Engineer: The target is a ChrR-like cupin domain-containing protein from Pseudomonadota: MRHAAGSPPAACPPKEITMIHFTNAQREFAETGIHGIRFASIWGENGNGSDFIEFKAGARFPLHDHEGPEEILMISGRIRFGDLELSAGDYLKIGPGEQHDAQALEDSLFFLAHLGAAVLKE

The starting binder is a nanobody: EVQLVESGGGVVQPGRSLRLSCAASGFKLRFWTMHWVRQAPGKGLEWIGNIDLFGNIKYNPSLKSLVTISRDDSTNTLYLQMNSLRAEDTAIYYCARLDDDGDDDDYWGKGTLVTVSS

Predicted complex (target, then binder):
């Protein structure tokens, strides 16, 4: 994040905390180059962000990790994250550097919060 | 409507640097593999490199030391930085969204002309 500013020897000012209000009506899914995967971004900055993500049944996100954690809350459907299967209401937190792929077992929707952009490992 | 618009071309002297821009509209370029391709006068298309939706960048090995691809997701813009330009780098430079998954649509910009001349 490049928004923090400081003066040596003065301490850097605190980062501004800004409430984000995102309604269901604002949820617009964008097509991606990965067949069957669409994103509705809530916010994003410097590889950090939160998104709603749709997978069509059979869609696969390749093996990857992040420099920071990911938090996943399943909204609907069924997705295999690595060796774990998640259904509606399930939560998964993936730590920094923990590699995983994802494959939808049926049409699925989930919320993702992440620090750091995905880094492909395959 | 998907559109790609290149800019930043022009006449430059050998040895100088130039940065090209590709403004995308109608889609979020961060979610697609985006390519730079060039065509020198009287020649075929030469692939320069790409950046995929994960941020992985691949380059034509013959150009790898001379070019850098990047993107700015906040402005939906793809960049090509070119260094140590030579007369043989004179070409029309295109950005493209090329679909390798079997969909039938590729999208190309109109191109921007770079002329390297003393």
């Amino acid at each position: 994040m490049r928004h923090a500013a400081g003066s040596p020897p003065a301490a850097c000012p605190p980062k501004e905390i800004t409430m984000i209000h995102f309604t269901n009506a604002q949820r617009e899914f964008a097509e991606t180059g990965i067949h069957g995967i669409r994103f509705a971004s809530i916010w994003g900055e410097n590889g950090n962000g939160s998104d709603f993500i749709e997978f069509k049944a059979g869609a696969r996100f390749p093996l990857h990790d992040h420099e920071g954690p990911e938090e996943i809350l399943m909204i609907s459907g069924r997705i295999r994250f690595g060796d774990l299967e998640l259904s509606a209401g399930d939560y998964l937190k993936i730590g920094p550097g923990e590699q995983h792929d994802a494959q939808a077992l049926e049409d699925s929707l989930f919320f993702l919060a992440h620090l750091g952009a995905a880094v492909l490992k395959e | 409507e998907v559109q790609l618009v290149e800019s930043g071309g022009g006449v430059v002297q050998p040895g100088r640097s130039l940065r090209l821009s590709c403004a995308a509209s109608g889609f979020k370029l961060r979610f697609w593999t985006m390519h730079w391709v060039r065509q020198a006068p009287g020649k075929g298309l030469e692939w320069i490199g790409n950046i995929d939706l994960f941020g992985n960048i691949k380059y034509n090995p013959s150009l790898k030391s001379l070019v850098t691809i990047s993107r700015d997701d906040s402005t939906n813009t793809l960049y090509l930085q070119m260094n140590s330009l030579r007369a043989e780098d004179t070409a029309i430079y295109y950005c493209a969204r090329l679909d390798d998954d079997g969909d039938d649509d590729d999208y190309w910009g109109k191109g921007t002309l770079v002329t390297v001349s003393s």

How does it sit?

Analyst: Every structure and outcome here is computed rather than measured. Numbering is sequential along each chain, not by an antibody scheme. In the binder's CDR1, Lys28 rests on target Ala30. Phe31 lies against target Ala30, Thr32 and Phe39 and shares a backbone hydrogen bond with Gly33. Trp32 covers target Glu31, Thr32 and Gly33, hydrogen-bonding to the Glu31 backbone. In CDR2, Leu53 meets target Ile34, and Phe54 meets target Ile34, Phe61, Pro62 and Leu120. This is our initial reference, meaning the best design so far.

Engineer: What happens with binder Leu53 to His, at the contact with target Ile34?

Analyst: The replacement is predicted to weaken binding, and no reliable pose emerges. A polar ring probably suits that hydrophobic neighbor less than leucine does.

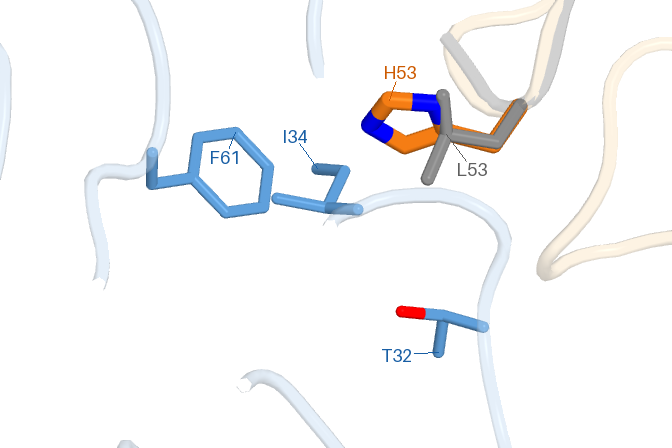
Leu53 to His overlaid on the reference pose, with the old side chain gray, the new one orange, and target Thr32, Ile34 and Phe61 blue. In every panel, a dashed line is a polar contact in that particular model; a bond that most other predictions lack is treated as absent in the text.

Engineer: And Phe31 to Met with Asp101 to Ser? The ring touches target Ala30, Thr32 and Phe39, while Asp101, in CDR3, grazes target Gly33.

Analyst: Predicted binding is about the same, so the reference stays. Met31 keeps all but the Ala30 contact, Ser101 makes no lasting contact, and Phe54 loses target Pro62. Methionine may be a passable hydrophobic substitute for the ring.

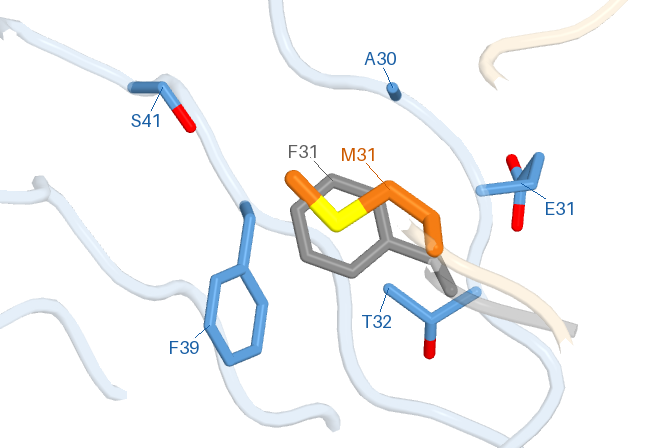
Phe31 to Met, near target Ala30, Thr32 and Phe39.

Engineer: What about Gly102 to Asp, at a CDR3 position with no stable target contact?

Analyst: This candidate is predicted to strengthen binding and becomes the reference. Asp102 makes no stable contact either, and Phe54 loses target Pro62, so the contacts don't explain the gain.

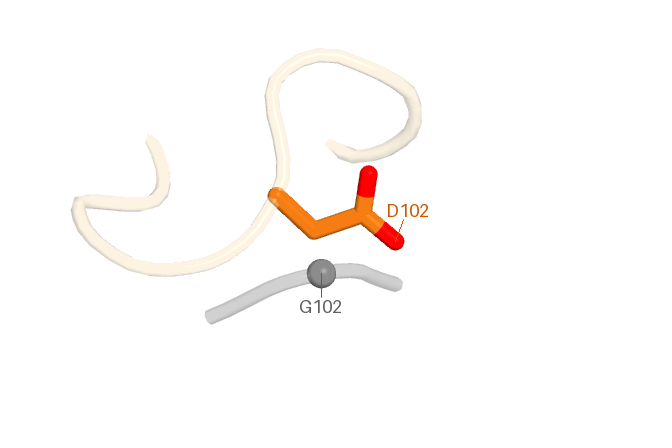
Gly102 to Asp, with no target residue close enough to draw.

Engineer: Phe54 now lies against target Phe61, Ala118 and Leu120. What does Phe54 to Lys do?

Analyst: It is predicted to weaken binding greatly, leaving the pose uncertain. Placing a charge among those nonpolar side chains is probably costly.

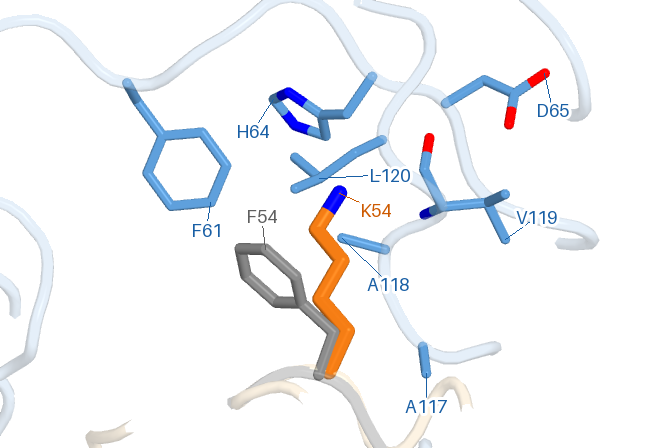
Phe54 to Lys overlaid on the reference pose, near target Phe61, Ala118 and Leu120.

Engineer: And Phe54 to Trp, against the same patch?

Analyst: That is also predicted to weaken binding, though less severely. The binder cannot be placed reliably. Tryptophan stays aromatic but may be too bulky here.

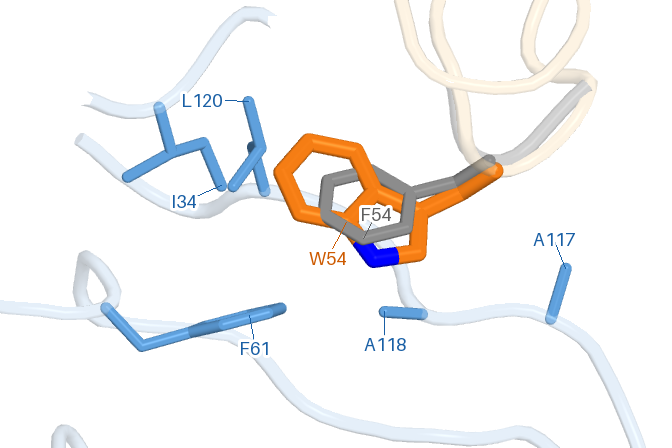
Phe54 to Trp, near target Ile34, Phe61, Ala118 and Leu120.

Engineer: How does Phe31 to Tyr fare, where the ring meets target Ala30, Thr32 and Phe39?

Analyst: It leaves predicted binding essentially unchanged and is not carried forward. Tyr31 keeps those contacts and the backbone bond to target Gly33, suggesting the hydroxyl fits but adds little.

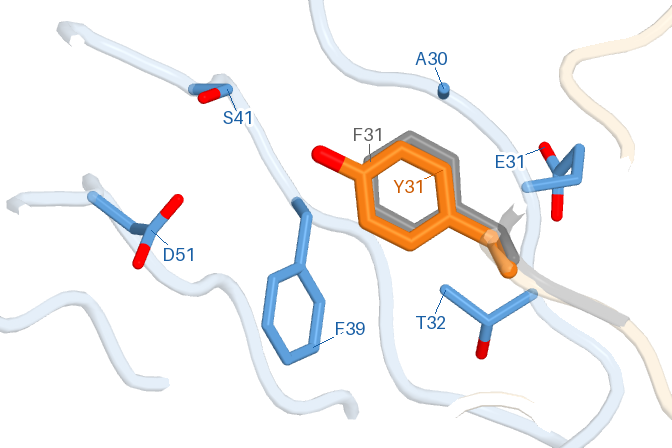
Phe31 to Tyr, near target Ala30, Thr32 and Phe39.

Engineer: Take Arg30 to His with Phe54 to Gln. Arg30 brushes target Ser41, and Phe54 occupies the patch around target Phe61.

Analyst: Together they are predicted to weaken binding sharply, with no dependable pose. Losing the hydrophobic ring is a plausible cause, though His30 may contribute.

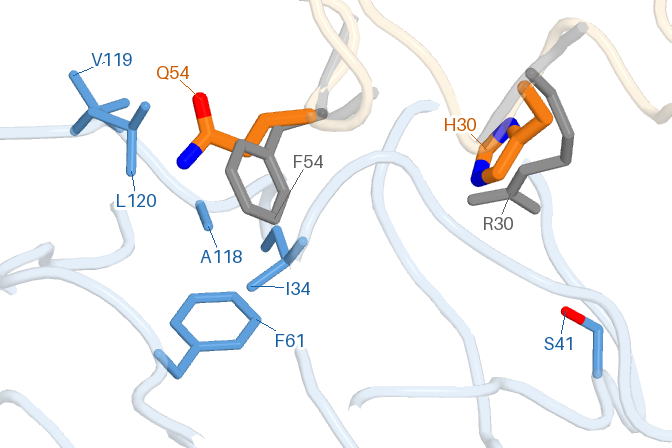
Arg30 to His and Phe54 to Gln overlaid on the reference pose, near target Ser41, Phe61 and Leu120.

Engineer: What of Phe31 to Tyr with Phe54 to Asp, changing the rings that meet target Phe39 and Phe61 respectively?

Analyst: Binding is predicted to weaken greatly, and the pose is again unresolved. Since Tyr31 alone is neutral, the likely cause is a carboxylate facing the nonpolar patch.

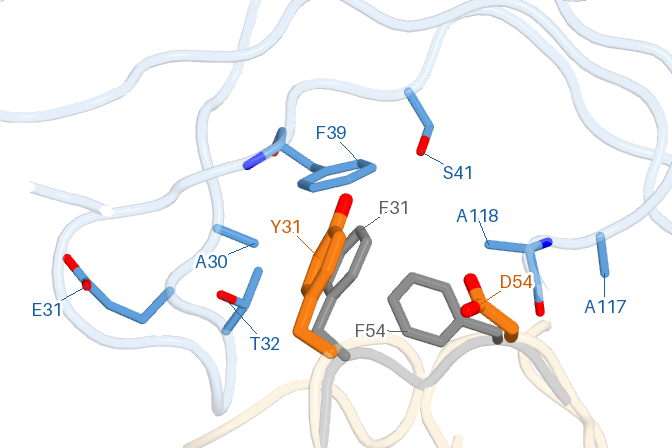
Phe31 to Tyr and Phe54 to Asp overlaid on the reference pose, near target Thr32, Phe39 and Ala118.

Engineer: And Leu53 to Met with Asp101 to Ser? Leu53 touches target Ile34, while Asp101 now has no consistent partner.

Analyst: The pair is predicted to strengthen binding, and both enter the reference. Met53 reaches target Thr32 and Phe39 as well as Ile34, while Ser101 stays unengaged. Methionine's longer, flexible chain may fit this surface better, but its effect isn't isolated.

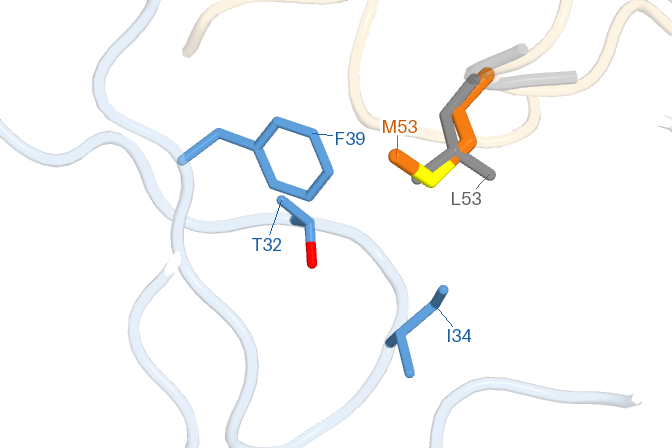
Leu53 to Met, near target Thr32, Ile34 and Phe39.

Engineer: Asp104, in CDR3, has no lasting target contact. What does Asp104 to Tyr do?

Analyst: It is predicted to weaken binding. The pose shifts, and Tyr104 skims the target loop from Glu31 through Gly36. The large ring may displace the binder without gaining firm packing.

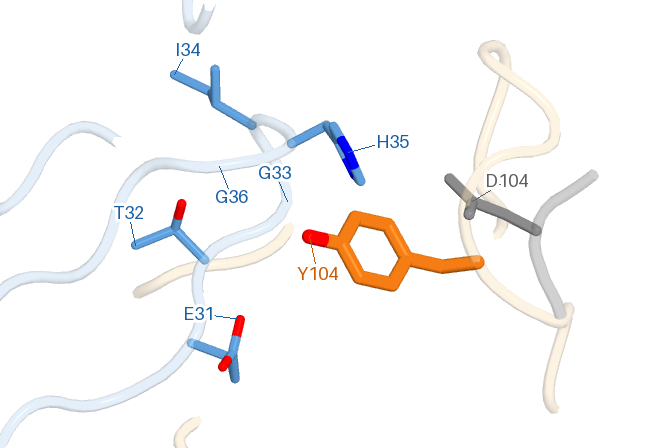
Asp104 to Tyr, beside target Glu31 through Gly36.

Engineer: Consider Met53 to Leu with Asp99 to Asn. Met53 meets target Thr32, Ile34 and Phe39, while Asp99 has no stable contact.

Analyst: This combination is predicted to weaken binding. Leu53 retains only target Ile34, and Asn99 gains nothing. That fits a benefit from methionine's reach, although removing the charge at 99 could also matter.

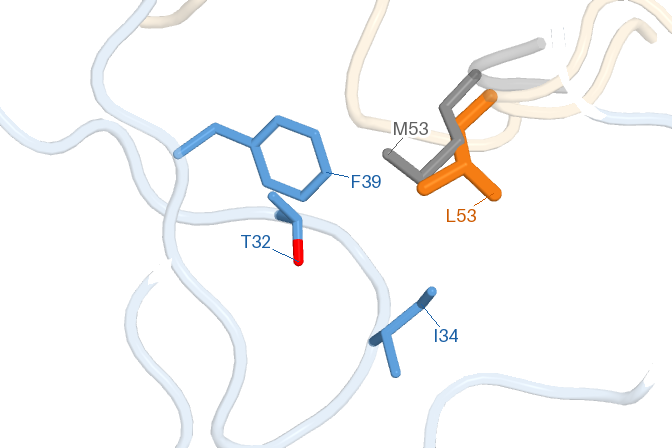
Met53 to Leu, near target Thr32, Ile34 and Phe39.

Engineer: What about Lys28 to Arg with Phe31 to Leu? Both old residues touch target Ala30, and Phe31 also meets target Thr32, Gly33 and Phe39.

Analyst: They are predicted to weaken binding severely, and no trustworthy pose results. Branched leucine may cover the surface less well than an aromatic ring or flexible methionine, but Arg28 could share the blame.

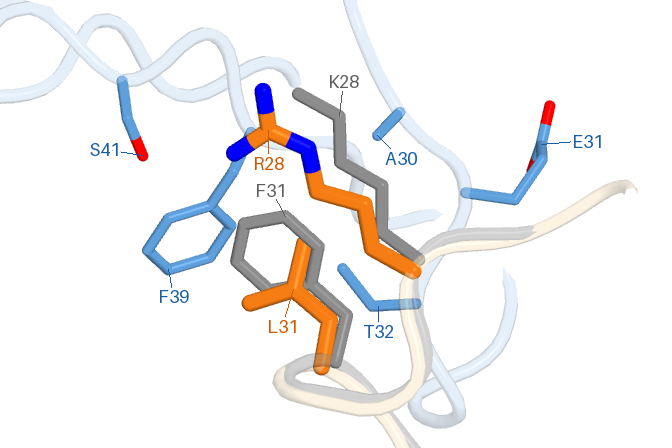
Lys28 to Arg and Phe31 to Leu overlaid on the reference pose, near target Ala30, Thr32 and Phe39.

Engineer: And Asp100 to Leu, where the aspartate has no regular target partner?

Analyst: Binding is predicted to weaken. Leu100 finds no partner either, although Arg30 gains a hydrogen bond to target Ser41. The contacts leave the loss unexplained.

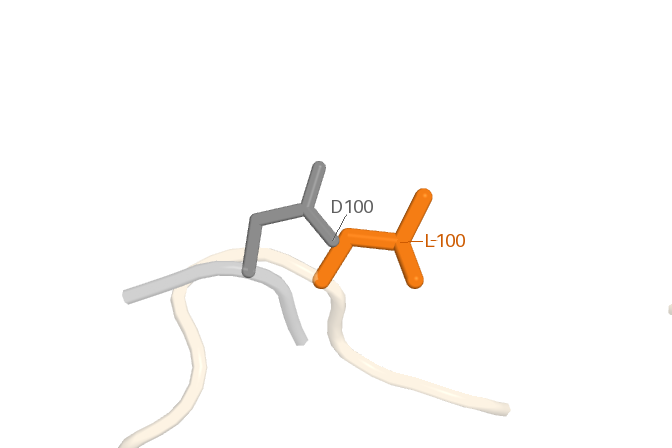
Asp100 to Leu, with no target residue close enough to draw.

Engineer: Asp105 also lacks a stable target contact. How does Asp105 to Phe fare?

Analyst: It is predicted to strengthen binding, giving a new reference. Phe105 makes no stable contact itself. Elsewhere, Asn56 hydrogen-bonds to the backbone of target Ala118, Asp99 settles against target His35, and Asp100 gains a backbone bond with target Gly33, while Met53 loses target Ile34. The effect seems indirect, perhaps through a change in CDR3's shape.

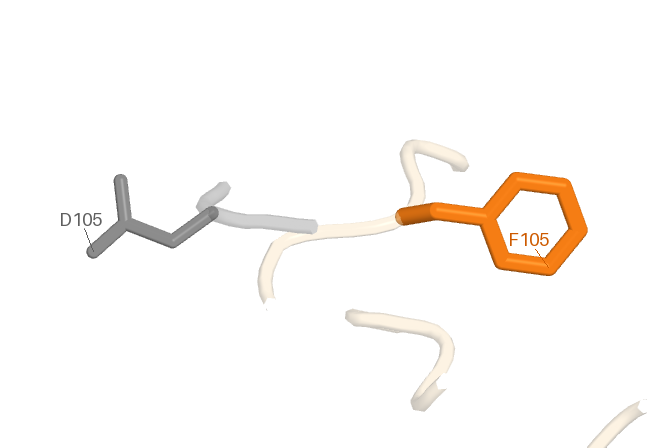
Asp105 to Phe, with the old binder overlaid on the new pose and no target residue close enough to draw.

Engineer: In this reference, Ser101 rests on target His35 and hydrogen-bonds to the backbones of Gly33 and His35. What does Ser101 to Gln do?

Analyst: The replacement is predicted to weaken binding. Gln101 still touches target His35 but loses both bonds, and Asp99 no longer packs against that histidine. A short side chain probably lets the two loops fit closely.

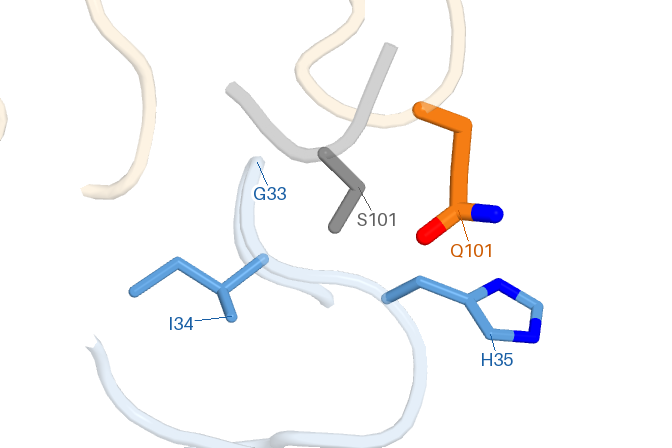
Ser101 to Gln, near target Gly33, Ile34 and His35.

Engineer: Take Asp99 to Thr with Asp100 to Ser. Asp99 touches and hydrogen-bonds to target His35, while Asp100 lies on target Gly33, bonded backbone to backbone.

Analyst: This candidate is predicted to weaken binding greatly. Thr99 disengages, and Ser100 only grazes target Gly33. Asn56 and Ser101 lose their hydrogen bonds to the target, though Met53 regains target Ile34. One or both aspartates probably support the wider network.

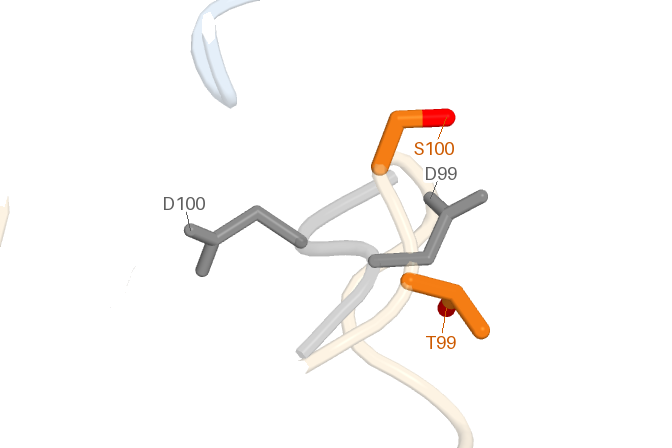
Asp99 to Thr and Asp100 to Ser, with the old binder overlaid on the new pose and no target residue close enough to draw.

Engineer: And Phe31 to Tyr with Ser101 to Glu? Phe31 sits on target Ala30, Thr32 and Phe39, and Ser101 bonds to the target backbone at Gly33 and His35.

Analyst: Together they are predicted to weaken binding. Tyr31 keeps the old contacts, while Glu101 touches and hydrogen-bonds to target His35 but loses the backbone bonds. The pose shifts, Met53 and Asp100 meet target Ile34, and Asp99 loses target His35. With Tyr31 neutral in an earlier reference, the likelier cause is glutamate competing with Asp99 for the histidine.

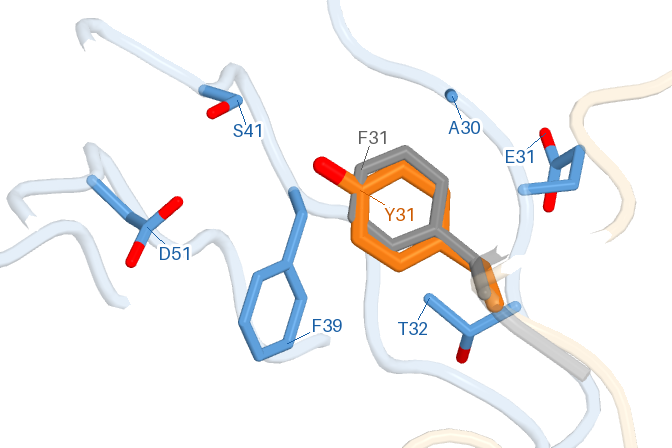
Phe31 to Tyr, near target Ala30, Thr32 and Phe39.

Engineer: Asp102 now brushes target His35. What about Asp102 to Leu?

Analyst: It is predicted to strengthen binding and is kept. Leu102 sits against target His35, probably giving the ring a nonpolar surface to rest on. Since aspartate outranks glycine here, hydrophobicity is unlikely to be this position's only requirement.

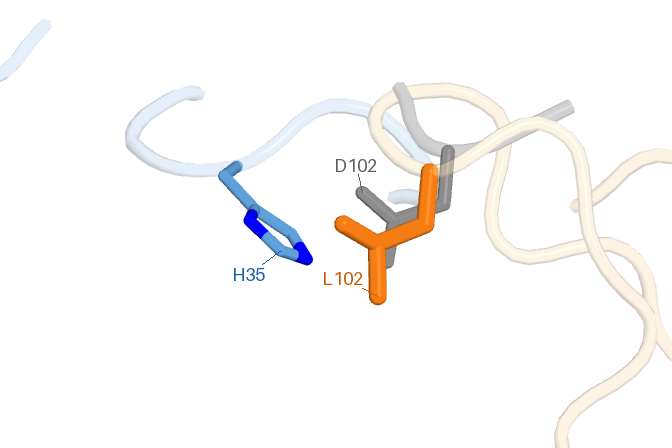
Asp102 to Leu, beside target His35.

Engineer: Which candidate is best overall?

Analyst: That one, which is predicted to bind far more strongly than the start and has a confidently modelled interface. It carries Leu53 to Met, Asp101 to Ser, Gly102 to Leu by way of Asp, and Asp105 to Phe.

Its sequence is: EVQLVESGGGVVQPGRSLRLSCAASGFKLRFWTMHWVRQAPGKGLEWIGNIDMFGNIKYNPSLKSLVTISRDDSTNTLYLQMNSLRAEDTAIYYCARLDDSLDDFDYWGKGTLVTVSS

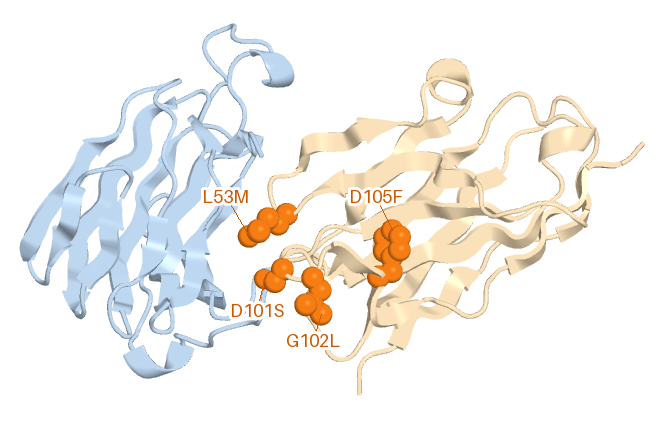
The final complex, with the target pale blue, the binder pale orange, and side chains that differ from the start as orange spheres.

Engineer: So what does this target want from a binder?

Analyst: The predictions favor hydrophobic packing combined with hydrogen bonds along the target loop from Ala30 to His35. In CDR1, that means phenylalanine at 31 against target Thr32 and Phe39, with tyrosine and perhaps methionine tolerated, alongside Lys28 and Trp32. In CDR2, they favor Phe54 on target Phe61, Ala118 and Leu120, Asn56 bonded to the target backbone, and probably flexible Met53 on target Phe39.

In CDR3, the favored arrangement has Asp99, small Ser101 and nonpolar Leu102 around target His35, with the backbones of Asp100 and Ser101 bonded to target Gly33. Phe105 appears to help indirectly, so positions without contacts still matter. The predictions argue against charged, polar or oversized side chains at binder position 54, histidine at 53, longer polar side chains at 101, tyrosine at 104, leucine at 100, and replacing Asp99 and Asp100 together.